Q: The target is the bacterial large ribosomal subunit protein uL24: MKKIRKGDKVKVIAGNDRGREGDVMRVYPNIERIIVKGVGIITRHQRPTQRQREGGIIEREGTIPLSNVLLICPECDRPTRVGFTVLETGEKLRLCKQCGQSFD

The starting binder is a nanobody: QVQLVESGGGLVQAGGSLRLSCAASGSTSSIKNMGWYRQAPGKQRDFLAVIFANGGTSYADSVKGRFTISRDNAKNTAYLQMNSLKVEDTAVYYCAAKLYSERYGIYWGQGTQVTVSS

The predicted pose of the binder on its target:
């Protein structure tokens, strides 16, 4: 069960982007890093190729540690730690530790 | 499309009580939860309390034991009972609503001023 998933909203609580919020674009669970829209912007040098004649400097989101963010609960809109609950159907949902509401 | 109208703000002495009301109109069956926030001059808007459709509540630590949120579903109205008011509770108080149709996002009322004098 993953606590933070693609499409979640998160708040950055540590590092250079502390205080920023954004949507999770991708999760790398094996290295415990994520990509968050508008957060962790890096500069890359892109060389020209035959199919892409324009090279140059581009900016895009790099990865940041999972430990640097908290989920923003979709029920109460507060940064929160995440628990889990199991429905009678066997379905597992995430549980907001701030408000006690479950969510998928 | 939900409209929220706060009422019940005003001037009150420290130690006193005040009850705020928030009447919802429009597509009120779409409301997932209602809540209260406040903003003092020069400060960020602070969460105070939320009440969910099932009656569950959650409070900010700063107001637990003094403030009580409640809801009358027949009237589509949320209330904030504020007891033991302090000068630092002086702020503009905002009603908020979240709809089932948006995972994130909050609809706001225009706010009502609460002033606590010593």
């Amino acid at each position: 069960m993953k606590k933070i998933r693609k499409g979640d909203k998160v708040k950055v609580i540590a590092g250079n982007d502390r205080g920023r919020e954004g949507d999770v674009m991708r999760v790398y669970p094996n290295i415990e890093r994520i990509i968050v829209k508008g957060v962790g912007i890096i500069t890359r040098h892109q060389r020209p190729t035959q199919r892409q004649r324009e090279g140059g400097i581009i900016e895009r989101e790099g990865t940041i540690p999972l430990s640097n963010v908290l989920l923003i609960c979709p029920e109460c809109d507060r940064p929160t730690r995440v628990g889990f609950t199991v429905l009678e159907t066997g379905e597992k949902l995430r549980l907001c530790k701030q408000c006690g509401q479950s969510f998928d | 499309q939900v409209q929220l109208v706060e009422s019940g703000g005003g001037l009150v002495q420290a130690g006193g009580s005040l009850r705020l009301s928030c009447a919802a109109s429009g597509s009120t069956s779409s409301i997932k939860n209602m809540g209260w926030y406040r903003q003092a001059p020069g400060k960020q808007r602070d969460f105070l309390a939320v009440i969910f459709a099932n009656g569950g509540t959650s409070y900010a630590d700063s107001v637990k034991g003094r403030f009580t949120i409640s809801r009358d579903n027949a009237k589509n109205t949320a209330y904030l009972q504020m007891n033991s008011l302090k000068v630092e509770d002086t702020a503009v108080y905002y009603c908020a609503a979240k709809l089932y149709s948006e995972r994130y996002g909050i609809y706001w009322g225009q706010g009502t001023q609460v002033t606590v004098s010593s």

With each chain numbered sequentially, how does the binder sit?

A: It gathers around the target's P74 to R78 stretch. In CDR1, K32 forms a salt bridge with target E75, and N33 hydrogen-bonds to that residue's backbone. In CDR2, F52 rests against target E75, C99 and Q101, while S58 and framework F47 meet target R78. In CDR3, K98, R103, Y104 and I106 cover a patch spanning target D8, K9, I72, P74, E75 and D77. All structures and outcomes here come from computation, not experiment.

Q: What is the expected binding outcome of K98R/I106R?

A: Probably much improved binding, and this becomes the parent sequence. R98 keeps lysine's hydrogen bond to the target's P74 backbone and adds a salt bridge with E75. R106 lies against target D77, as isoleucine does, but also bonds to the P74 and E75 backbone. Arginine's hydrogen-bond donors plausibly suit this acidic patch, though neither mutation is isolated.

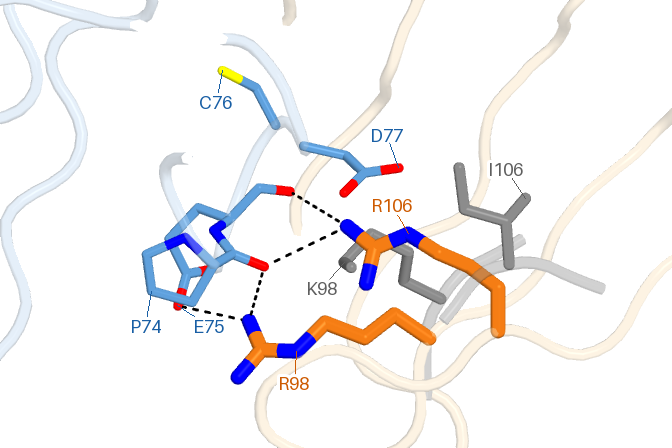
K98R/I106R beside target P74, E75 and D77, with old side chains gray, new ones orange and target residues blue. The close-ups each come from a single predicted structure, whose polar contacts are dashed; the text follows the consensus of the predictions, so the two can differ.

Q: Does Y59P/R103Y/Y104F strengthen or weaken the complex?

A: It is predicted to weaken it greatly, leaving no reliable pose. In the parent, R103 pairs with target D8 and D104, and binder Y104 bonds to the target's K9 and I72 backbone. Losing that charge and hydroxyl may hurt, as may proline in CDR2.

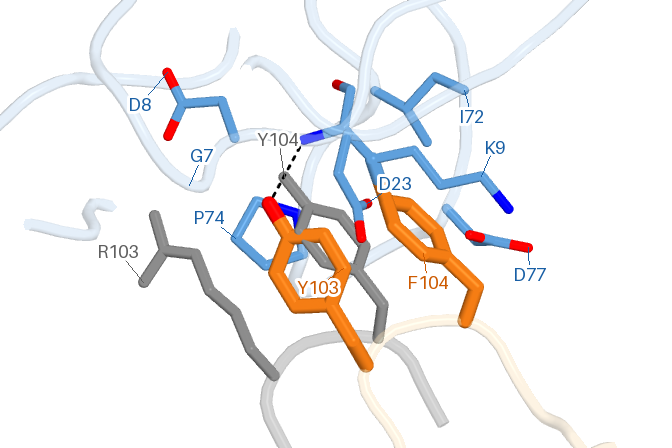
Y104F and R103Y near target D8, K9, I72 and P74.

Q: Does R98K/Y104W/R106K do anything to binding at all?

A: Yes, it is predicted to strengthen it, making this the parent sequence. W104 leaves tyrosine's site by target K9 and I72, lies against E75 and D77, and bonds to the P74 and E75 backbone. K106 has no stable contact, so the large indole ring seems to take over R106's role. K98 only rests on target P74, and binder R103 now pairs with target D23. The gain belongs to the set.

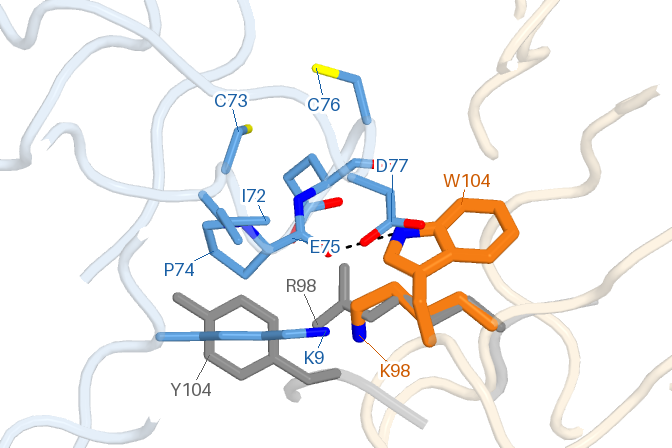
Y104W and R98K around target P74, E75 and D77.

Q: What is expected from K98R/W104G?

A: Probably far weaker binding, with no dependable pose. Glycine removes the ring covering target E75 and D77 and loosens CDR3, which is a likely cause.

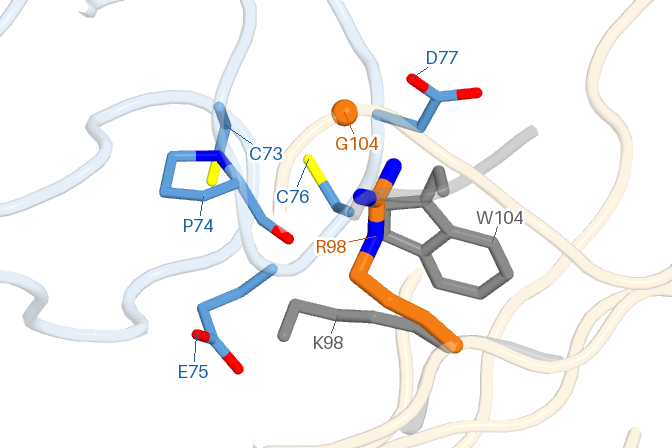
W104G and K98R by target P74, E75 and D77, with the variant laid onto the parent's pose.

Q: Does Y59W/W104H strengthen or weaken the complex?

A: It weakens it sharply in the prediction. The smaller H104 bonds to target D77 but shifts toward K9 and I72, giving up tryptophan's backbone bonds. W59 only grazes target R78, where Y59 makes a backbone hydrogen bond. Binder Y37 and V50 also lose target D77 and C76, and new contacts elsewhere apparently cannot compensate.

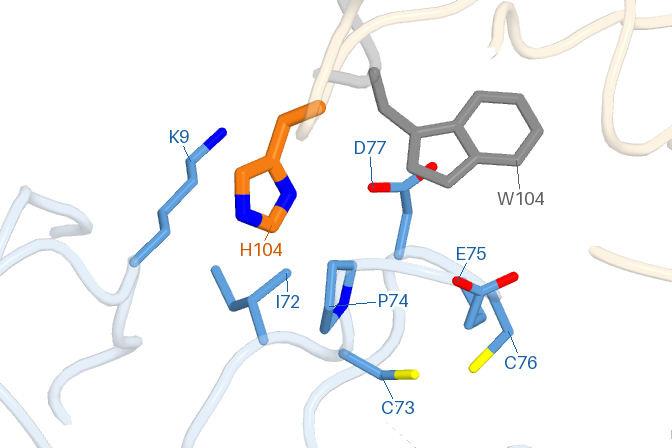
W104H among target K9, I72, P74 and D77.

Q: Does N54S/Y59K/K98Y affect binding at all?

A: Yes, predicted binding falls steeply, and no pose is trustworthy. N54 only brushes target Q101 in the parent. Tyrosine replacing K98, which rests on target P74, could crowd that spot and removes a positive charge near E75, but Y59K may also contribute.

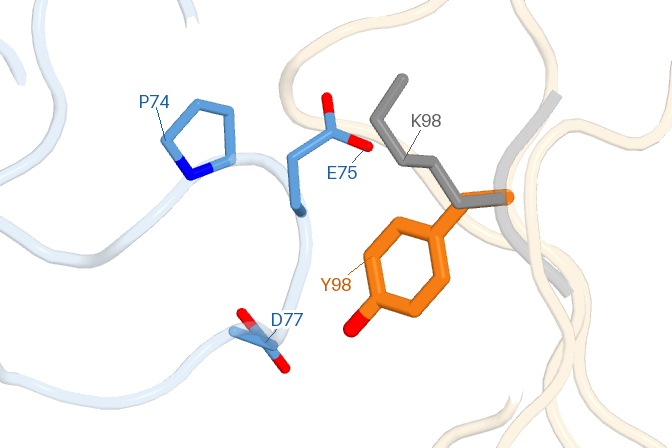
K98Y near target P74, E75 and D77, with the variant laid onto the parent's pose.

Q: What is the expected outcome of N54Q/W104R?

A: Probably much diminished binding, in a different pose. R104 forms a salt bridge with target D77 but sits near the like-charged K9 and loses tryptophan's hold on E75. Q54 skims target T89 and E91 instead of Q101. Positive charge seems a poor substitute for the ring.

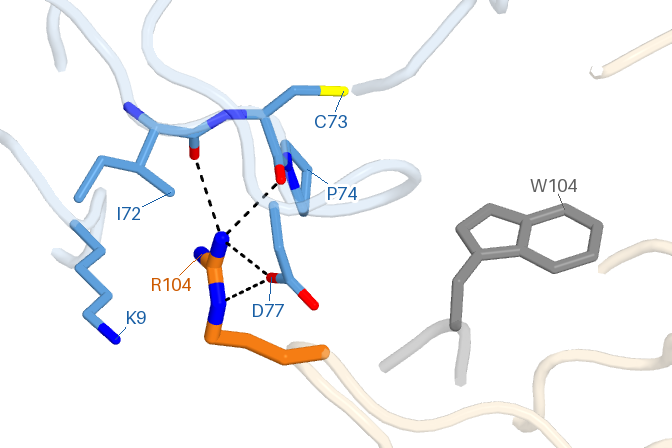
W104R near target K9, I72 and D77, with the parent laid onto the new pose.

Q: Does K32E/N54D strengthen or weaken the complex?

A: The modelled complex is far weaker, and the binder moves. E32 loses lysine's salt bridge to target E75 and finds no lasting partner, while D54 bonds to the target's E88 backbone. Added negative charge may repel the binder from its acidic site.

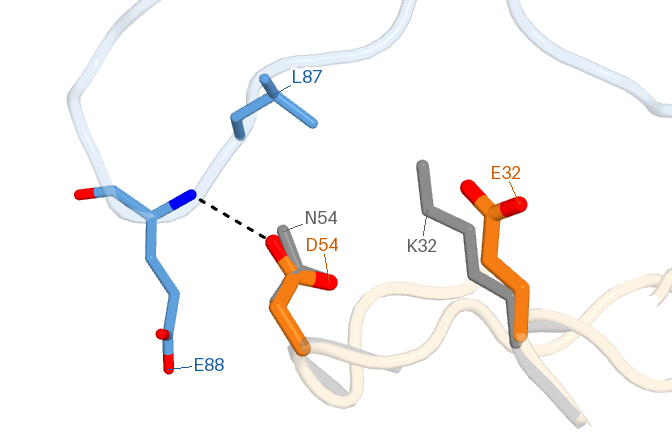
N54D and K32E with target L87 and E88, the parent laid onto the new pose.

Q: Does F52S/R103E do anything to binding?

A: Yes, it is predicted to weaken it severely, with no credible pose. Serine is probably too small to replace F52 against target E75, C76, C99 and Q101, and E103 reverses the charge that pairs with target D23.

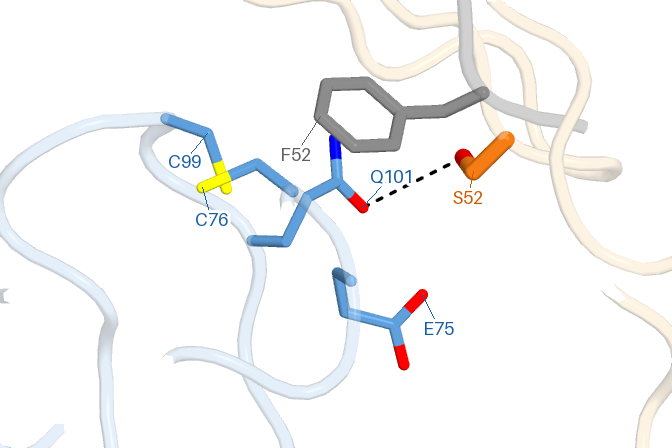
F52S by target E75, C76, C99 and Q101.

Q: What is expected of F52L/K98H/W104Y?

A: Probably much poorer binding, without a settled pose. Leucine and tyrosine shrink the side chains flanking target E75, and histidine is mostly uncharged where K98 meets target P74. Their separate effects are unknown.

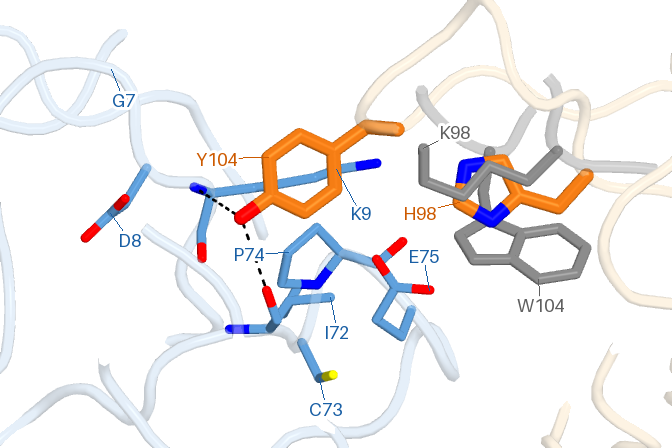
W104Y and K98H near target K9, I72, P74 and E75.

Q: Does N33R/R103Q/W104Y strengthen or weaken the complex?

A: It is predicted to weaken it greatly, and no convincing pose emerges. N33 bonds to both the side chain and backbone of target E75, a close fit that arginine may be too long for. The salt bridge to target D23 and the tryptophan also go.

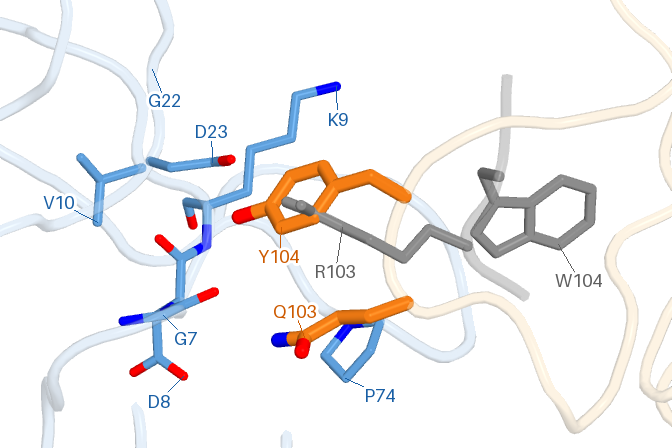
W104Y and R103Q near target D8, K9 and D23, with the variant laid onto the parent's pose.

Q: Does K32H/F52L/K98E change binding at all?

A: Yes, expected binding drops heavily, and the pose is uncertain. Histidine is unlikely to keep K32's salt bridge, glutamate brings negative charge near target E75, and leucine removes a ring touching that same residue.

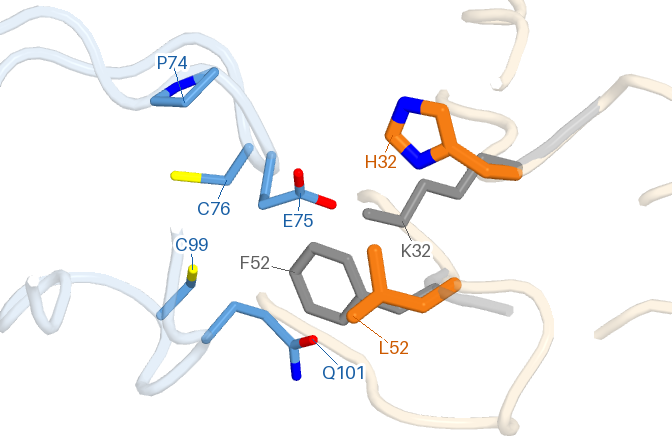
F52L and K32H around target E75, C99 and Q101, with the variant laid onto the parent's pose.

Q: What is the expected outcome of F52L/N54L/Y59W?

A: Probably much diminished binding. L52 still touches target C99 and Q101 but loses E75 and C76, and binder S58 slips off target C99. L54 makes no regular contact, while W59 keeps the backbone bond to target R78. This suggests leucine underfills the phenylalanine's site.

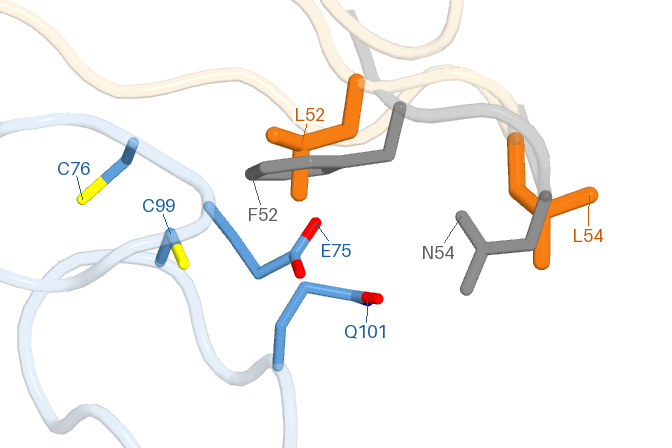
F52L and N54L beside target E75, C76, C99 and Q101.

Q: Does K98R/L99G/W104Y strengthen or weaken the complex?

A: It weakens it, the prediction says. R98 gains a salt bridge with target E75, but Y104 returns to the K9 and I72 site, and binder R103 trades target D23 for D8. Tyrosine thus appears workable but less favorable than tryptophan. Binder position 99 has no stable contact either way, though glycine could loosen the loop.

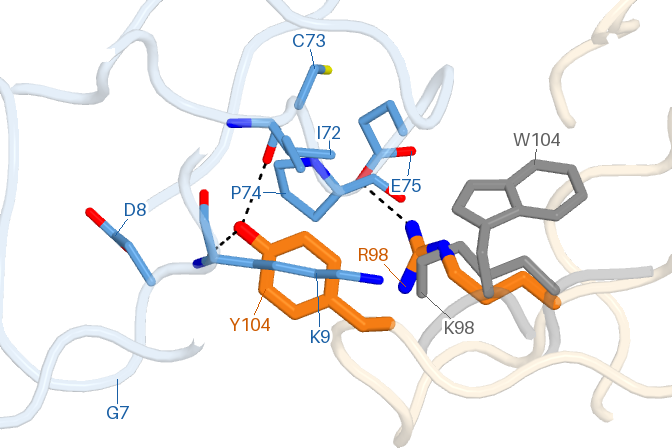
W104Y and K98R by target D8, K9, I72 and E75.

Q: Does V50L/K98R do anything to binding?

A: Yes, it is predicted to weaken it badly, with no reliable pose. V50 sits against target C76, where leucine may be too bulky. R98 fits in designs with Y104, but might compete with W104 for target P74 and E75.

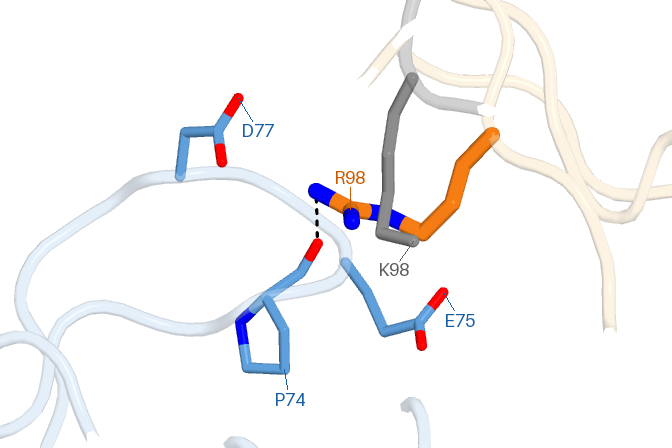
K98R beside target P74, E75 and D77.

Q: What is expected from F52W/N54L/R103Y?

A: Probably far weaker binding, with the pose unresolved. Tryptophan may overfill F52's site by target C76 and C99, and tyrosine cannot replace R103's salt bridge with target D23.

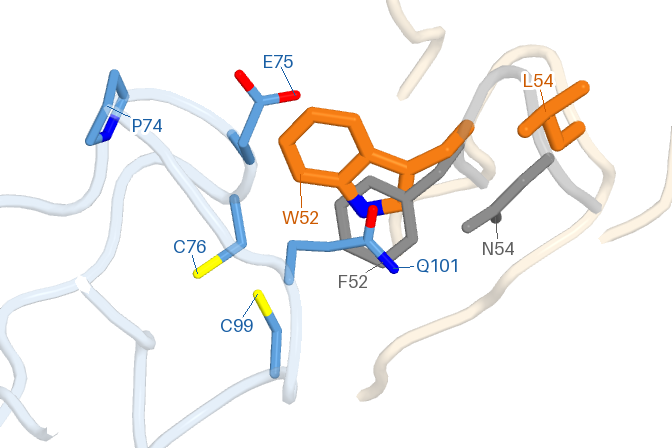
F52W and N54L near target E75, C99 and Q101, with the variant laid onto the parent's pose.

Q: Does K32R/N33G/V50Y strengthen or weaken the complex?

A: It is computed to weaken it greatly, leaving no dependable pose. Arginine preserves K32's charge, but glycine removes the amide that N33 offers target E75, and tyrosine may crowd target C76.

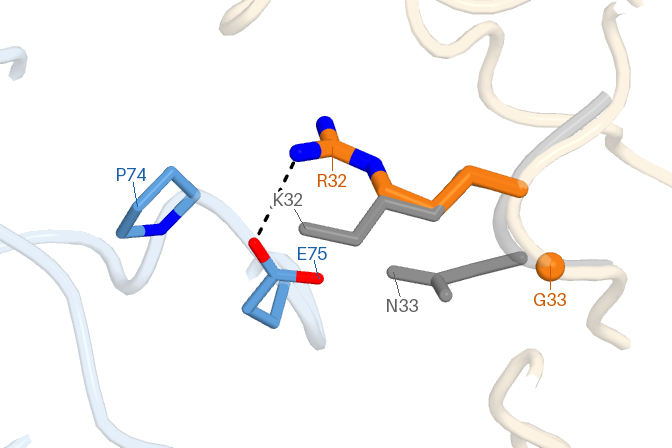
K32R and N33G next to target P74 and E75.

Q: Does F52I/R103A affect binding at all?

A: Yes, predicted binding is much weaker. Of phenylalanine's partners, I52 keeps only target Q101, and binder S58 loses target C99. A103 cannot pair with target D23. Reduced packing and lost charge could both matter.

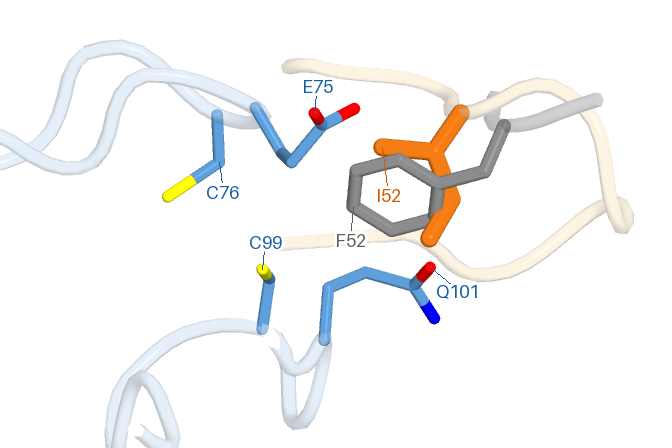
F52I by target E75, C76, C99 and Q101.

Q: What is the expected outcome of S58Y/Y59M?

A: Probably diminished binding, in another pose. The hydrogen bonds from S58 and Y59 to target R78 disappear. Y58 instead leans on target G83, L95 and K97, and M59 has no lasting contact. Tyrosine may be too large for serine's place.

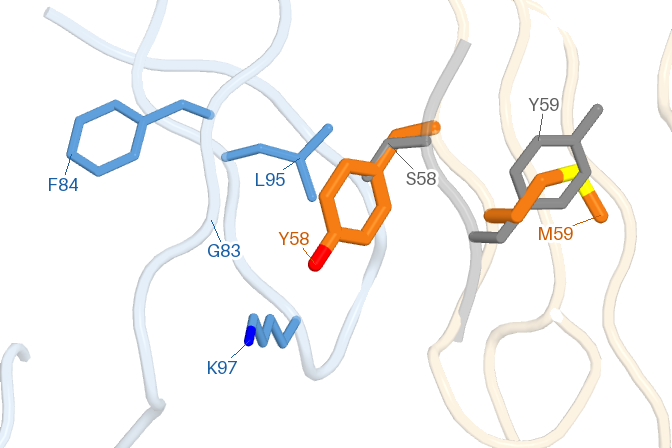
S58Y and Y59M with target G83, L95 and K97, the parent laid onto the new pose.

Q: Which design is best overall?

A: The one produced by R98K/Y104W/R106K. It differs from the start only by Y104W/I106K, with much better predicted binding and a confidently modelled interface.

Its sequence is: QVQLVESGGGLVQAGGSLRLSCAASGSTSSIKNMGWYRQAPGKQRDFLAVIFANGGTSYADSVKGRFTISRDNAKNTAYLQMNSLKVEDTAVYYCAAKLYSERWGKYWGQGTQVTVSS

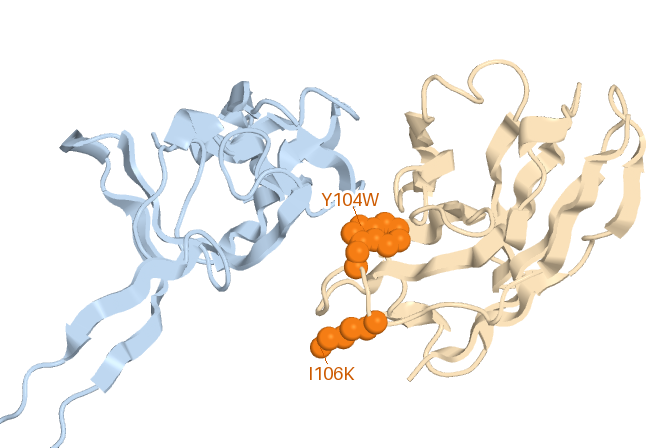
The final complex, with the target pale blue, the binder pale orange and side chains that differ from the start as orange spheres.

Q: What does this target want from a binder?

A: The predictions favor surrounding the target's P74 to R78 stretch. On the binder, that means tryptophan at 104 for packing and backbone hydrogen bonds, lysine at 32 and asparagine at 33 for target E75, and phenylalanine at 52 across target E75, C76, C99 and Q101. They also favor compact V50 and S58, positive side chains at 98 and 103, and keeping Y37, F47 and Y59 by target D77 and R78.

They disfavor acidic residues at 32, 98 or 103, smaller side chains at 52 or 104, and extra bulk at 50, 52 or 58. Since every design changes several residues together, these preferences for individual positions remain inferences.